Student: The target is a Streptomyces transcriptional regulator with an XRE-family helix-turn-helix domain. Where on it does our 64-residue minibinder sit?

Target: MPDHDERTEQFAAYVREAARRAGYDIDSPRGGGKTALARDTGMSPSSVGRMLAGKAVPDPAYLEPLARAVRVPLPELLVLSGLISRDAFAAEEQPPRAVSPREAAADLGIKDPAKVELFETMVRALLTDQNIASGGRADEGEVA

Starting binder: HPRYPSAKVIVIRDPESGHTLRLIVLRDEDGRPRAIPREISRPNEPGLRRFKREFRRHFPELAA

Tutor: Its strands lie along a target loop around Val99, and its helix meets the largely hydrophobic target surface from Leu118 to Leu127. Every structure and outcome here is computed, with no experimental check. Mutations always refer to the binder, and the residues they contact belong to the target.

Student: What happens with p.Val9Thr/p.Asn44Met? Val9 rests against Glu92 and Pro96, and Asn44 hydrogen-bonds to Asp129.

Tutor: Predicted binding is about the same. Thr9 hydrogen-bonds to Glu92, while Met44 merely touches Asp129, so a gain may offset a loss. We keep the starting design.

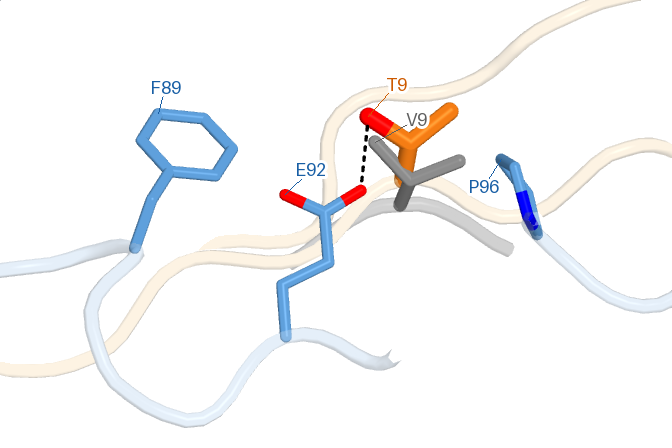
The p.Val9Thr site near target Phe89, Glu92 and Pro96, with the old side chain gray, the new one orange and target residues blue. Each close-up shows one of several predicted models, with close polar atoms joined by dashes; the description keeps to bonds found in a majority of the models.

Student: And p.Ala7His/p.Val9Ala/p.Arg38His? Besides Val9's contacts, Ala7 touches Ile84 and Arg38 grazes Pro75.

Tutor: There is no clear predicted gain, so neither this design nor any other tie is carried forward. His7 adds Ala88 and Phe89, His38 reaches Glu64, Arg68 and Leu74, and Ala9 loses Glu92. Extra contacts need not help.

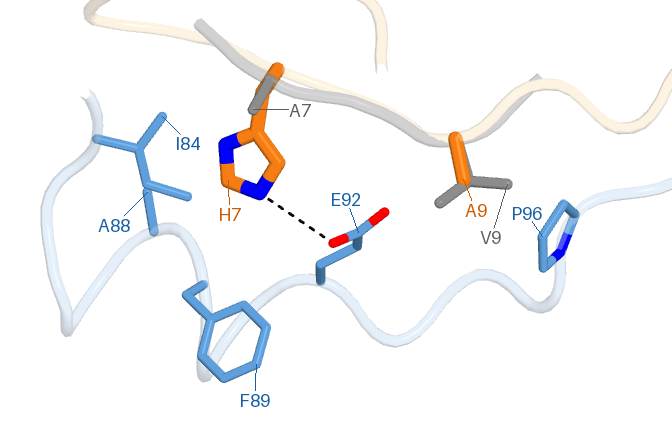
The p.Ala7His/p.Val9Ala sites beside target Ile84, Ala88, Phe89 and Pro96.

Student: In p.Pro5Val/p.Lys52Arg, Pro5 has no steady partner, and Lys52 forms a salt bridge with Glu64 near the positive Arg68.

Tutor: Predicted binding hardly moves. Val5 only brushes Ala88, and Arg52 keeps both the attraction and the likely repulsion.

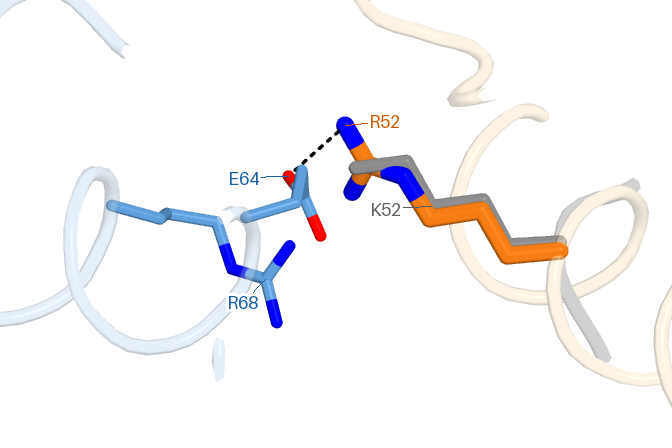
The p.Lys52Arg site with target Glu64 and Arg68.

Student: What about p.Val9Tyr/p.Val11Ala/p.Arg42Asn? Both valines touch Pro96, Val11 also meets Ala98, and Arg42 bonds to Asp129's backbone.

Tutor: It is a comparable predicted binder. Tyr9 turns to Phe89 and Asn42 loses its partner. Ala11 gives up its packing but keeps a backbone hydrogen bond to Val99, which may matter more.

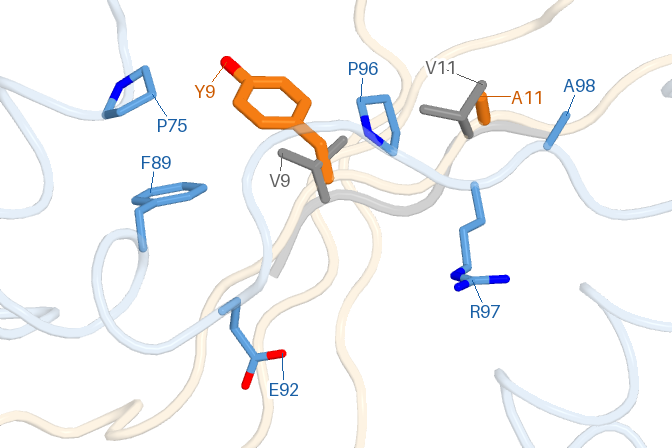
The p.Val11Ala/p.Val9Tyr sites near target Phe89, Pro96 and Ala98.

Student: How does p.Val9Thr/p.Ile10Leu/p.His19Arg/p.Glu54Leu fare? Val9 sits by Glu92 and Pro96, Ile10 by Asp107 and His19 by Leu127, while Glu54 skims Met122.

Tutor: Predicted binding is stronger, making this the best design so far. Thr9's backbone bonds to Glu92, Leu10 meets Leu108, and Leu54 packs against Met122. Arg19 bonds to Leu127's backbone and pairs with Asp129. Matching nonpolar surfaces and opposite charges plausibly helps, though no single mutation can take the credit.

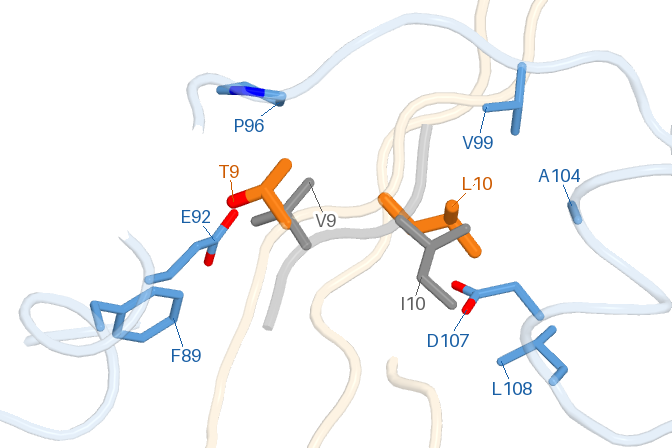
The p.Val9Thr/p.Ile10Leu sites among target Glu92, Pro96, Asp107 and Leu108.

Student: Building on that, p.Pro5Asp/p.Ser6Gln/p.Leu21Val/p.Leu48Arg? Leu21 covers Leu126 and Leu127. Pro5 and Ser6 graze Ala88, and Leu48 grazes Arg68 and Leu126.

Tutor: That is a large predicted loss, despite a new salt bridge from Arg48 to Glu64. Val21 no longer reaches Leu127, and binder Ile40 loses it too. Thinner hydrophobic cover may be responsible, among four simultaneous changes.

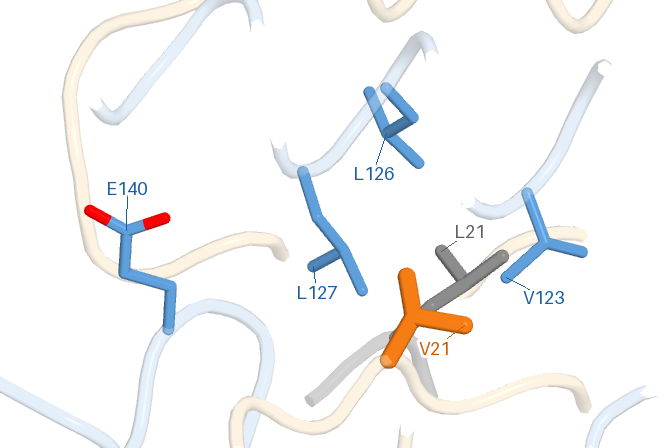
The p.Leu21Val site facing target Val123, Leu126 and Leu127.

Student: Take p.Asn44His/p.Leu54Tyr, where Asn44 bonds to Asp129 and Leu54 lies against Met122.

Tutor: The expected strength is similar. Tyr54 keeps Met122, reaches Ile132 and bonds to Ala133's backbone, while His44 touches Asp129 without the hydrogen bond. Position 54 seems to have room for a ring.

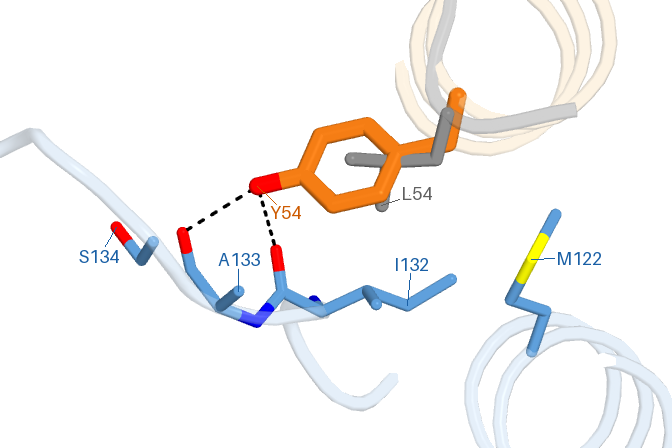
The p.Leu54Tyr site with target Met122, Ile132 and Ala133.

Student: And p.Pro15Phe/p.His58Ile? Pro15 is just within reach of Pro101. His58 touches Leu118, and its backbone bonds to Lys115.

Tutor: Predicted binding stays level. Phe15 settles against Ser100, and Ile58 preserves both contacts, suggesting that the histidine ring is dispensable.

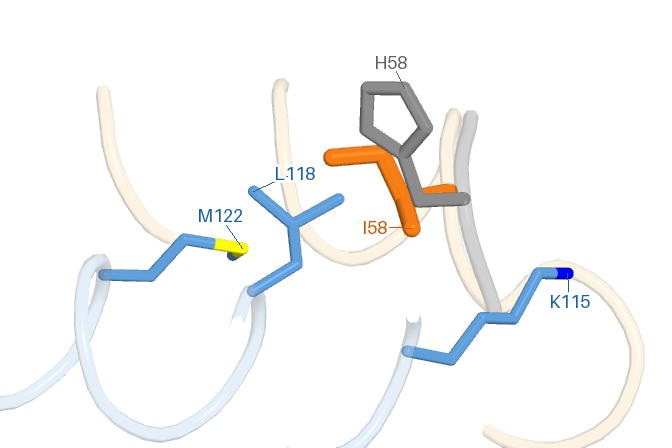
The p.His58Ile site beside target Lys115, Leu118 and Met122.

Student: What of p.Leu10Ile/p.Arg19His/p.Arg38Asp? Leu10 meets Leu108, Arg19 holds Leu127 and Asp129, and Arg38 contacts Arg68 and Leu74.

Tutor: It is neither a predicted gain nor a loss. Ile10 returns to Asp107, His19 keeps only its Leu127 packing, and Asp38 keeps only Leu74. Two earlier mutations are undone here, so neither looks essential.

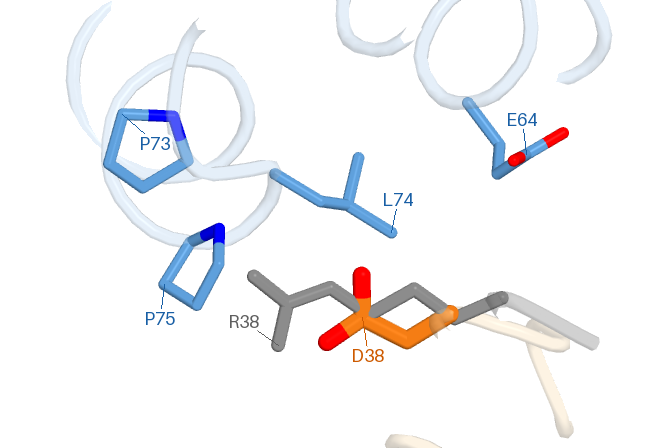
The p.Arg38Asp site near target Glu64, Leu74 and Pro75.

Student: Consider p.Ile36Ala/p.Ile40Pro/p.Phe51His. Ile36 touches Glu64 and Leu78, Ile40 touches Leu126 and Leu127, and Phe51 spans Met122, Val123 and Leu126.

Tutor: This is predicted to impair binding. The binder shifts: Ala36 loses Leu78, Pro40 moves to Arg68 and Arg71, and His51 turns to Ala125 and Asp129. Lost hydrophobic packing is a likely cause, and proline may also distort the strand.

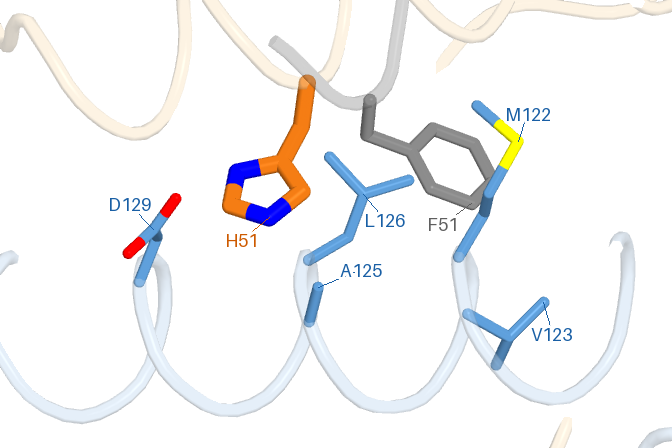
The p.Phe51His site among target Met122, Val123, Leu126 and Asp129.

Student: How about p.Ile12Val/p.Arg13Glu/p.Phe51Ala? Alongside Phe51's patch, Ile12 meets Pro101, Ala104, Phe119 and Val123. Arg13 touches Ala98 and pairs backbones with Val99.

Tutor: It is expected to be a much weaker binder. Glu13 retains those contacts, but Val12 loses Phe119 and Val123, and Ala51 reaches only Leu126. Shrinking both probably leaves the same hydrophobic surface underfilled.

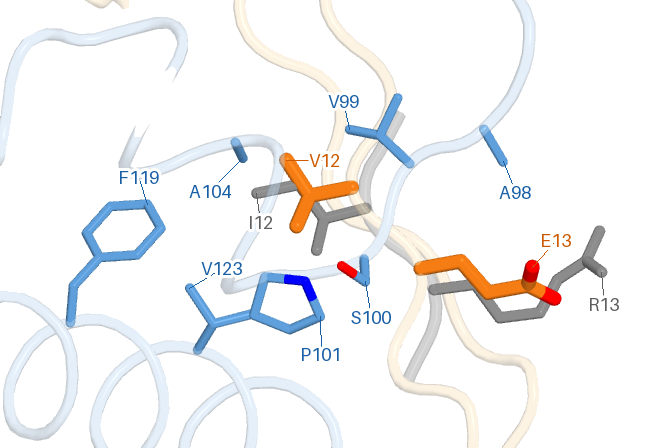
The p.Ile12Val/p.Arg13Glu sites with target Ala98, Val99, Phe119 and Val123.

Student: With p.Thr9Val/p.Arg38Ala, we change Thr9, against Glu92 and Pro96, and Arg38, against Arg68 and Leu74.

Tutor: Predicted binding is essentially unchanged. Val9 trades Glu92 for Phe89, and Ala38 makes only glancing contacts. Both positions appear permissive.

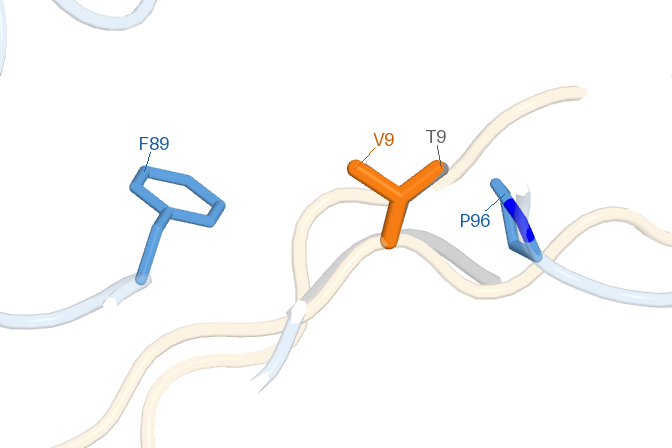
The p.Thr9Val site beside target Phe89 and Pro96.

Student: What does p.Arg42Pro/p.Ala64Pro do? Arg42 now only brushes Asp129, and Ala64 brushes Ala61.

Tutor: It is predicted to improve binding and becomes the best design so far. Pro64 packs against Pro60, while Pro42 has no steady contact. Prolines might stiffen these loops, but several contacts elsewhere disappear, so the explanation is uncertain.

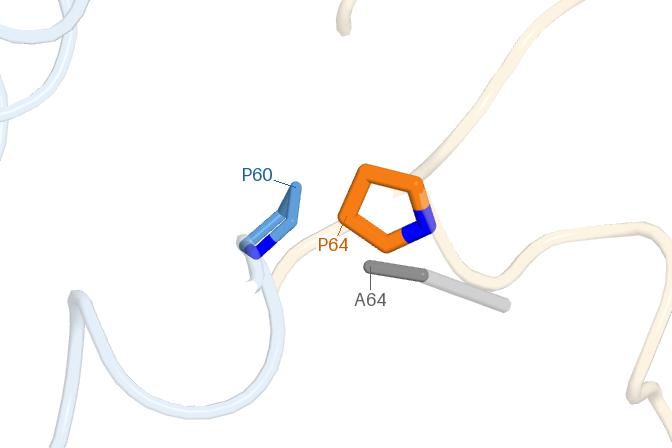
The p.Ala64Pro site next to target Pro60.

Student: From there, p.Pro2Ser/p.Lys8Val/p.Arg38Ser/p.Phe51Leu? Pro2 rests on Ile84 and Ser85, and Lys8 skims Phe89 and Glu92. Arg38 meets Arg68 and Pro75, and Phe51 covers Met122, Val123 and Leu126.

Tutor: The result is an equally good predicted binder, roughly. Ser2 and Val8 make little contact, and Ser38's backbone still bonds to Arg68. Leu51 keeps only Leu126, but binder Phe55 picks up Met122. Leucine may preserve enough nonpolar bulk, unlike histidine or alanine.

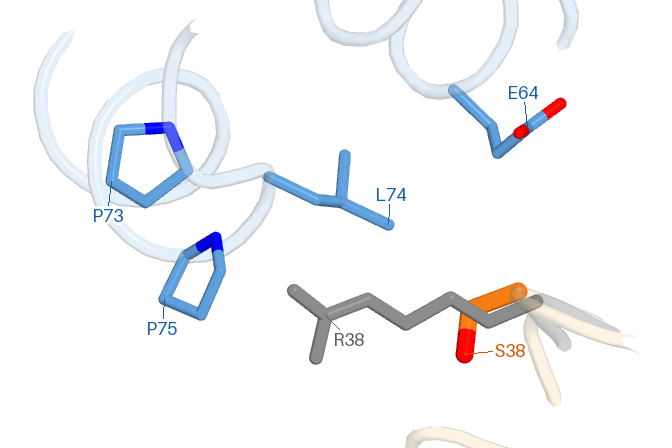
The p.Arg38Ser site near target Glu64, Leu74 and Pro75.

Student: And p.Pro2Gly/p.Ser17Gly/p.Leu26Glu/p.His58Asn? Pro2 and Leu26 share Ile84, Ser17 bonds to Leu127's backbone, and His58 contacts Lys115 and Leu118.

Tutor: Predicted binding is far weaker. The binder shifts, Gly2 and Glu26 lose Ile84, Gly17 loses its bond, and backbone bonds to Leu83 and Ala88 break. Asn58 keeps its contacts. I suspect the charge replacing a packed leucine, perhaps compounded by flexible glycines.

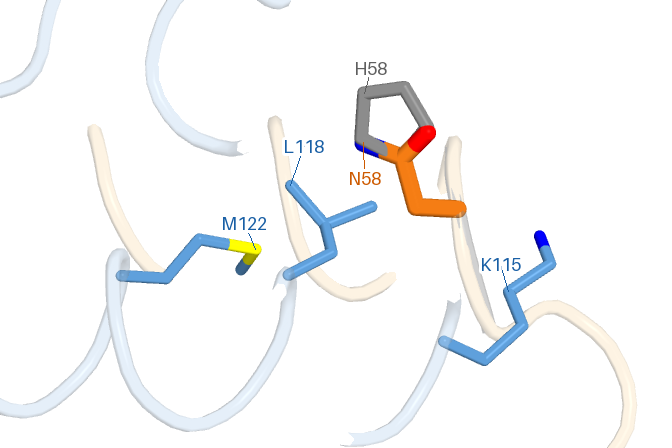
The p.His58Asn site with target Lys115, Leu118 and Met122, the old binder laid onto the new pose.

Student: What about p.Val11Trp/p.Arg13Trp/p.Asp14His/p.Gly47Leu? Val11 and Arg13 lie along Ala98 and Val99, Asp14 touches Leu127, and Gly47 grazes Leu126.

Tutor: It is a much poorer predicted binder. Both tryptophans keep the old contacts, His14 adds Thr128, and Leu47 meets Leu126, Asp129 and Ile132. Yet binder Leu10, Leu21 and Leu54 each lose a hydrophobic partner, so the added bulk may disturb the fit.

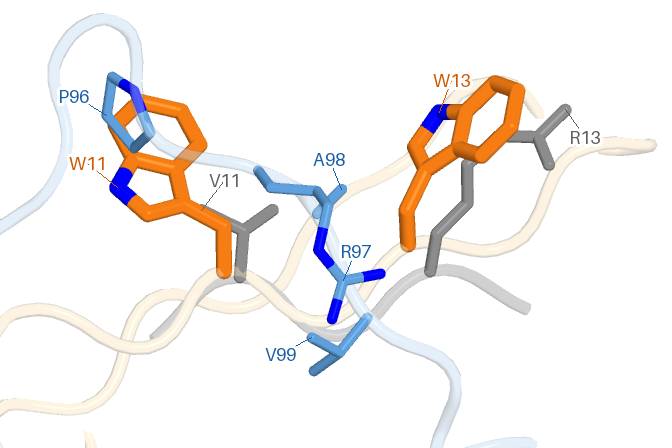
The p.Val11Trp/p.Arg13Trp sites along target Pro96 to Val99.

Student: In p.Tyr4Phe/p.Arg13Tyr/p.Phe59Tyr/p.Pro64Ala, Tyr4 contacts Leu83, Arg13 contacts Ala98 and Val99, and Pro64 contacts Pro60. Phe59 nestles among Ile110, Lys115, Leu118, Phe119 and Met122.

Tutor: These give a predicted loss. Phe4 keeps Leu83, but Tyr13 loses Ala98 and Ala64 loses Pro60. Tyr59 adds bonds to the backbones of Lys115 and Phe119, which might not repay burying a hydroxyl. The causes cannot be separated.

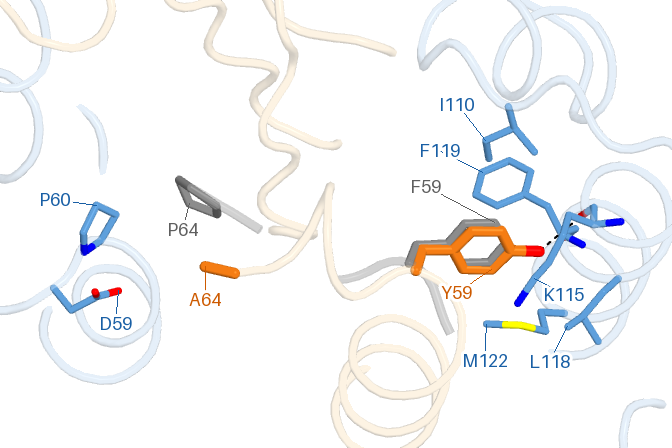
The p.Phe59Tyr/p.Pro64Ala sites with target Pro60, Ile110, Lys115 and Phe119.

Student: How does p.Lys8Arg/p.Arg38Thr/p.Arg57Glu compare? Lys8 skims Phe89 and Glu92, Arg38 meets Arg68 and Pro75, and Arg57 has no steady partner.

Tutor: It is expected to be a stronger binder, and we keep it. Arg8 forms a salt bridge with Asp107, Thr38 retains the backbone bond to Arg68, and Glu57 stays out of contact. Binder Asn44 also regains Asp129. The salt bridge may contribute, but is not tested alone.

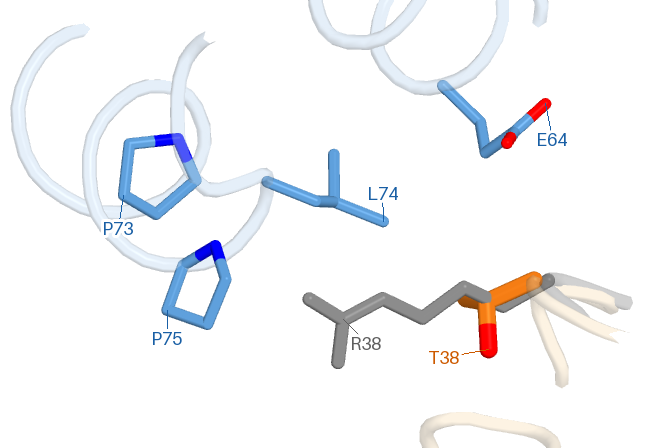
The p.Arg38Thr site near target Glu64, Leu74 and Pro75.

Student: Which design is best overall?

Tutor: That last one, a far better predicted binder than the start, with a confidently modelled interface. It carries p.Lys8Arg/p.Val9Thr/p.Ile10Leu/p.His19Arg/p.Arg38Thr/p.Arg42Pro/p.Glu54Leu/p.Arg57Glu/p.Ala64Pro.

Final binder: HPRYPSARTLVIRDPESGRTLRLIVLRDEDGRPRAIPTEISPPNEPGLRRFKRLFREHFPELAP

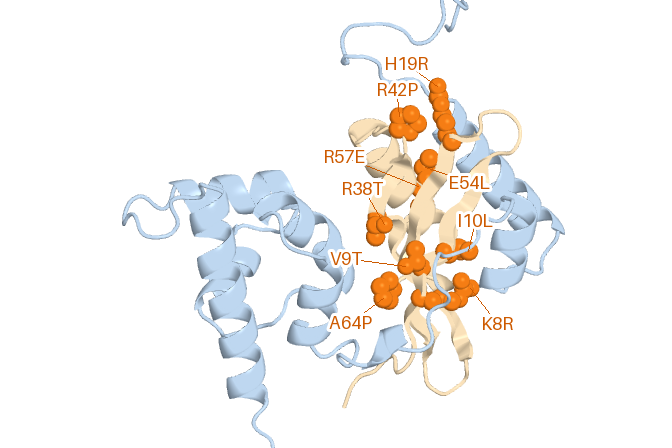
The final complex, with the target pale blue, the binder pale orange and side chains that differ from the start as orange spheres.

Student: So what does this target want from a binder?

Tutor: The predictions favor substantial hydrophobic side chains at binder positions 12, 21, 40, 51, 54, 55 and 59, covering the target from Leu118 to Leu127, plus Leu26 against target Ile84. Binder positions 11 and 13 should pair backbones with target Val99.

Around that core, they favor binder Arg8 and Arg27 near target Asp107, binder Lys52 near target Glu64, and prolines at binder positions 42 and 64. Binder positions 9 and 38 accept varied side chains.

They disfavor designs that shrink binder Ile12 or Leu21, make position 51 tiny or polar, put charge at 26, or crowd the strand with tryptophans. Since mutations always come in groups, each assignment remains an inference.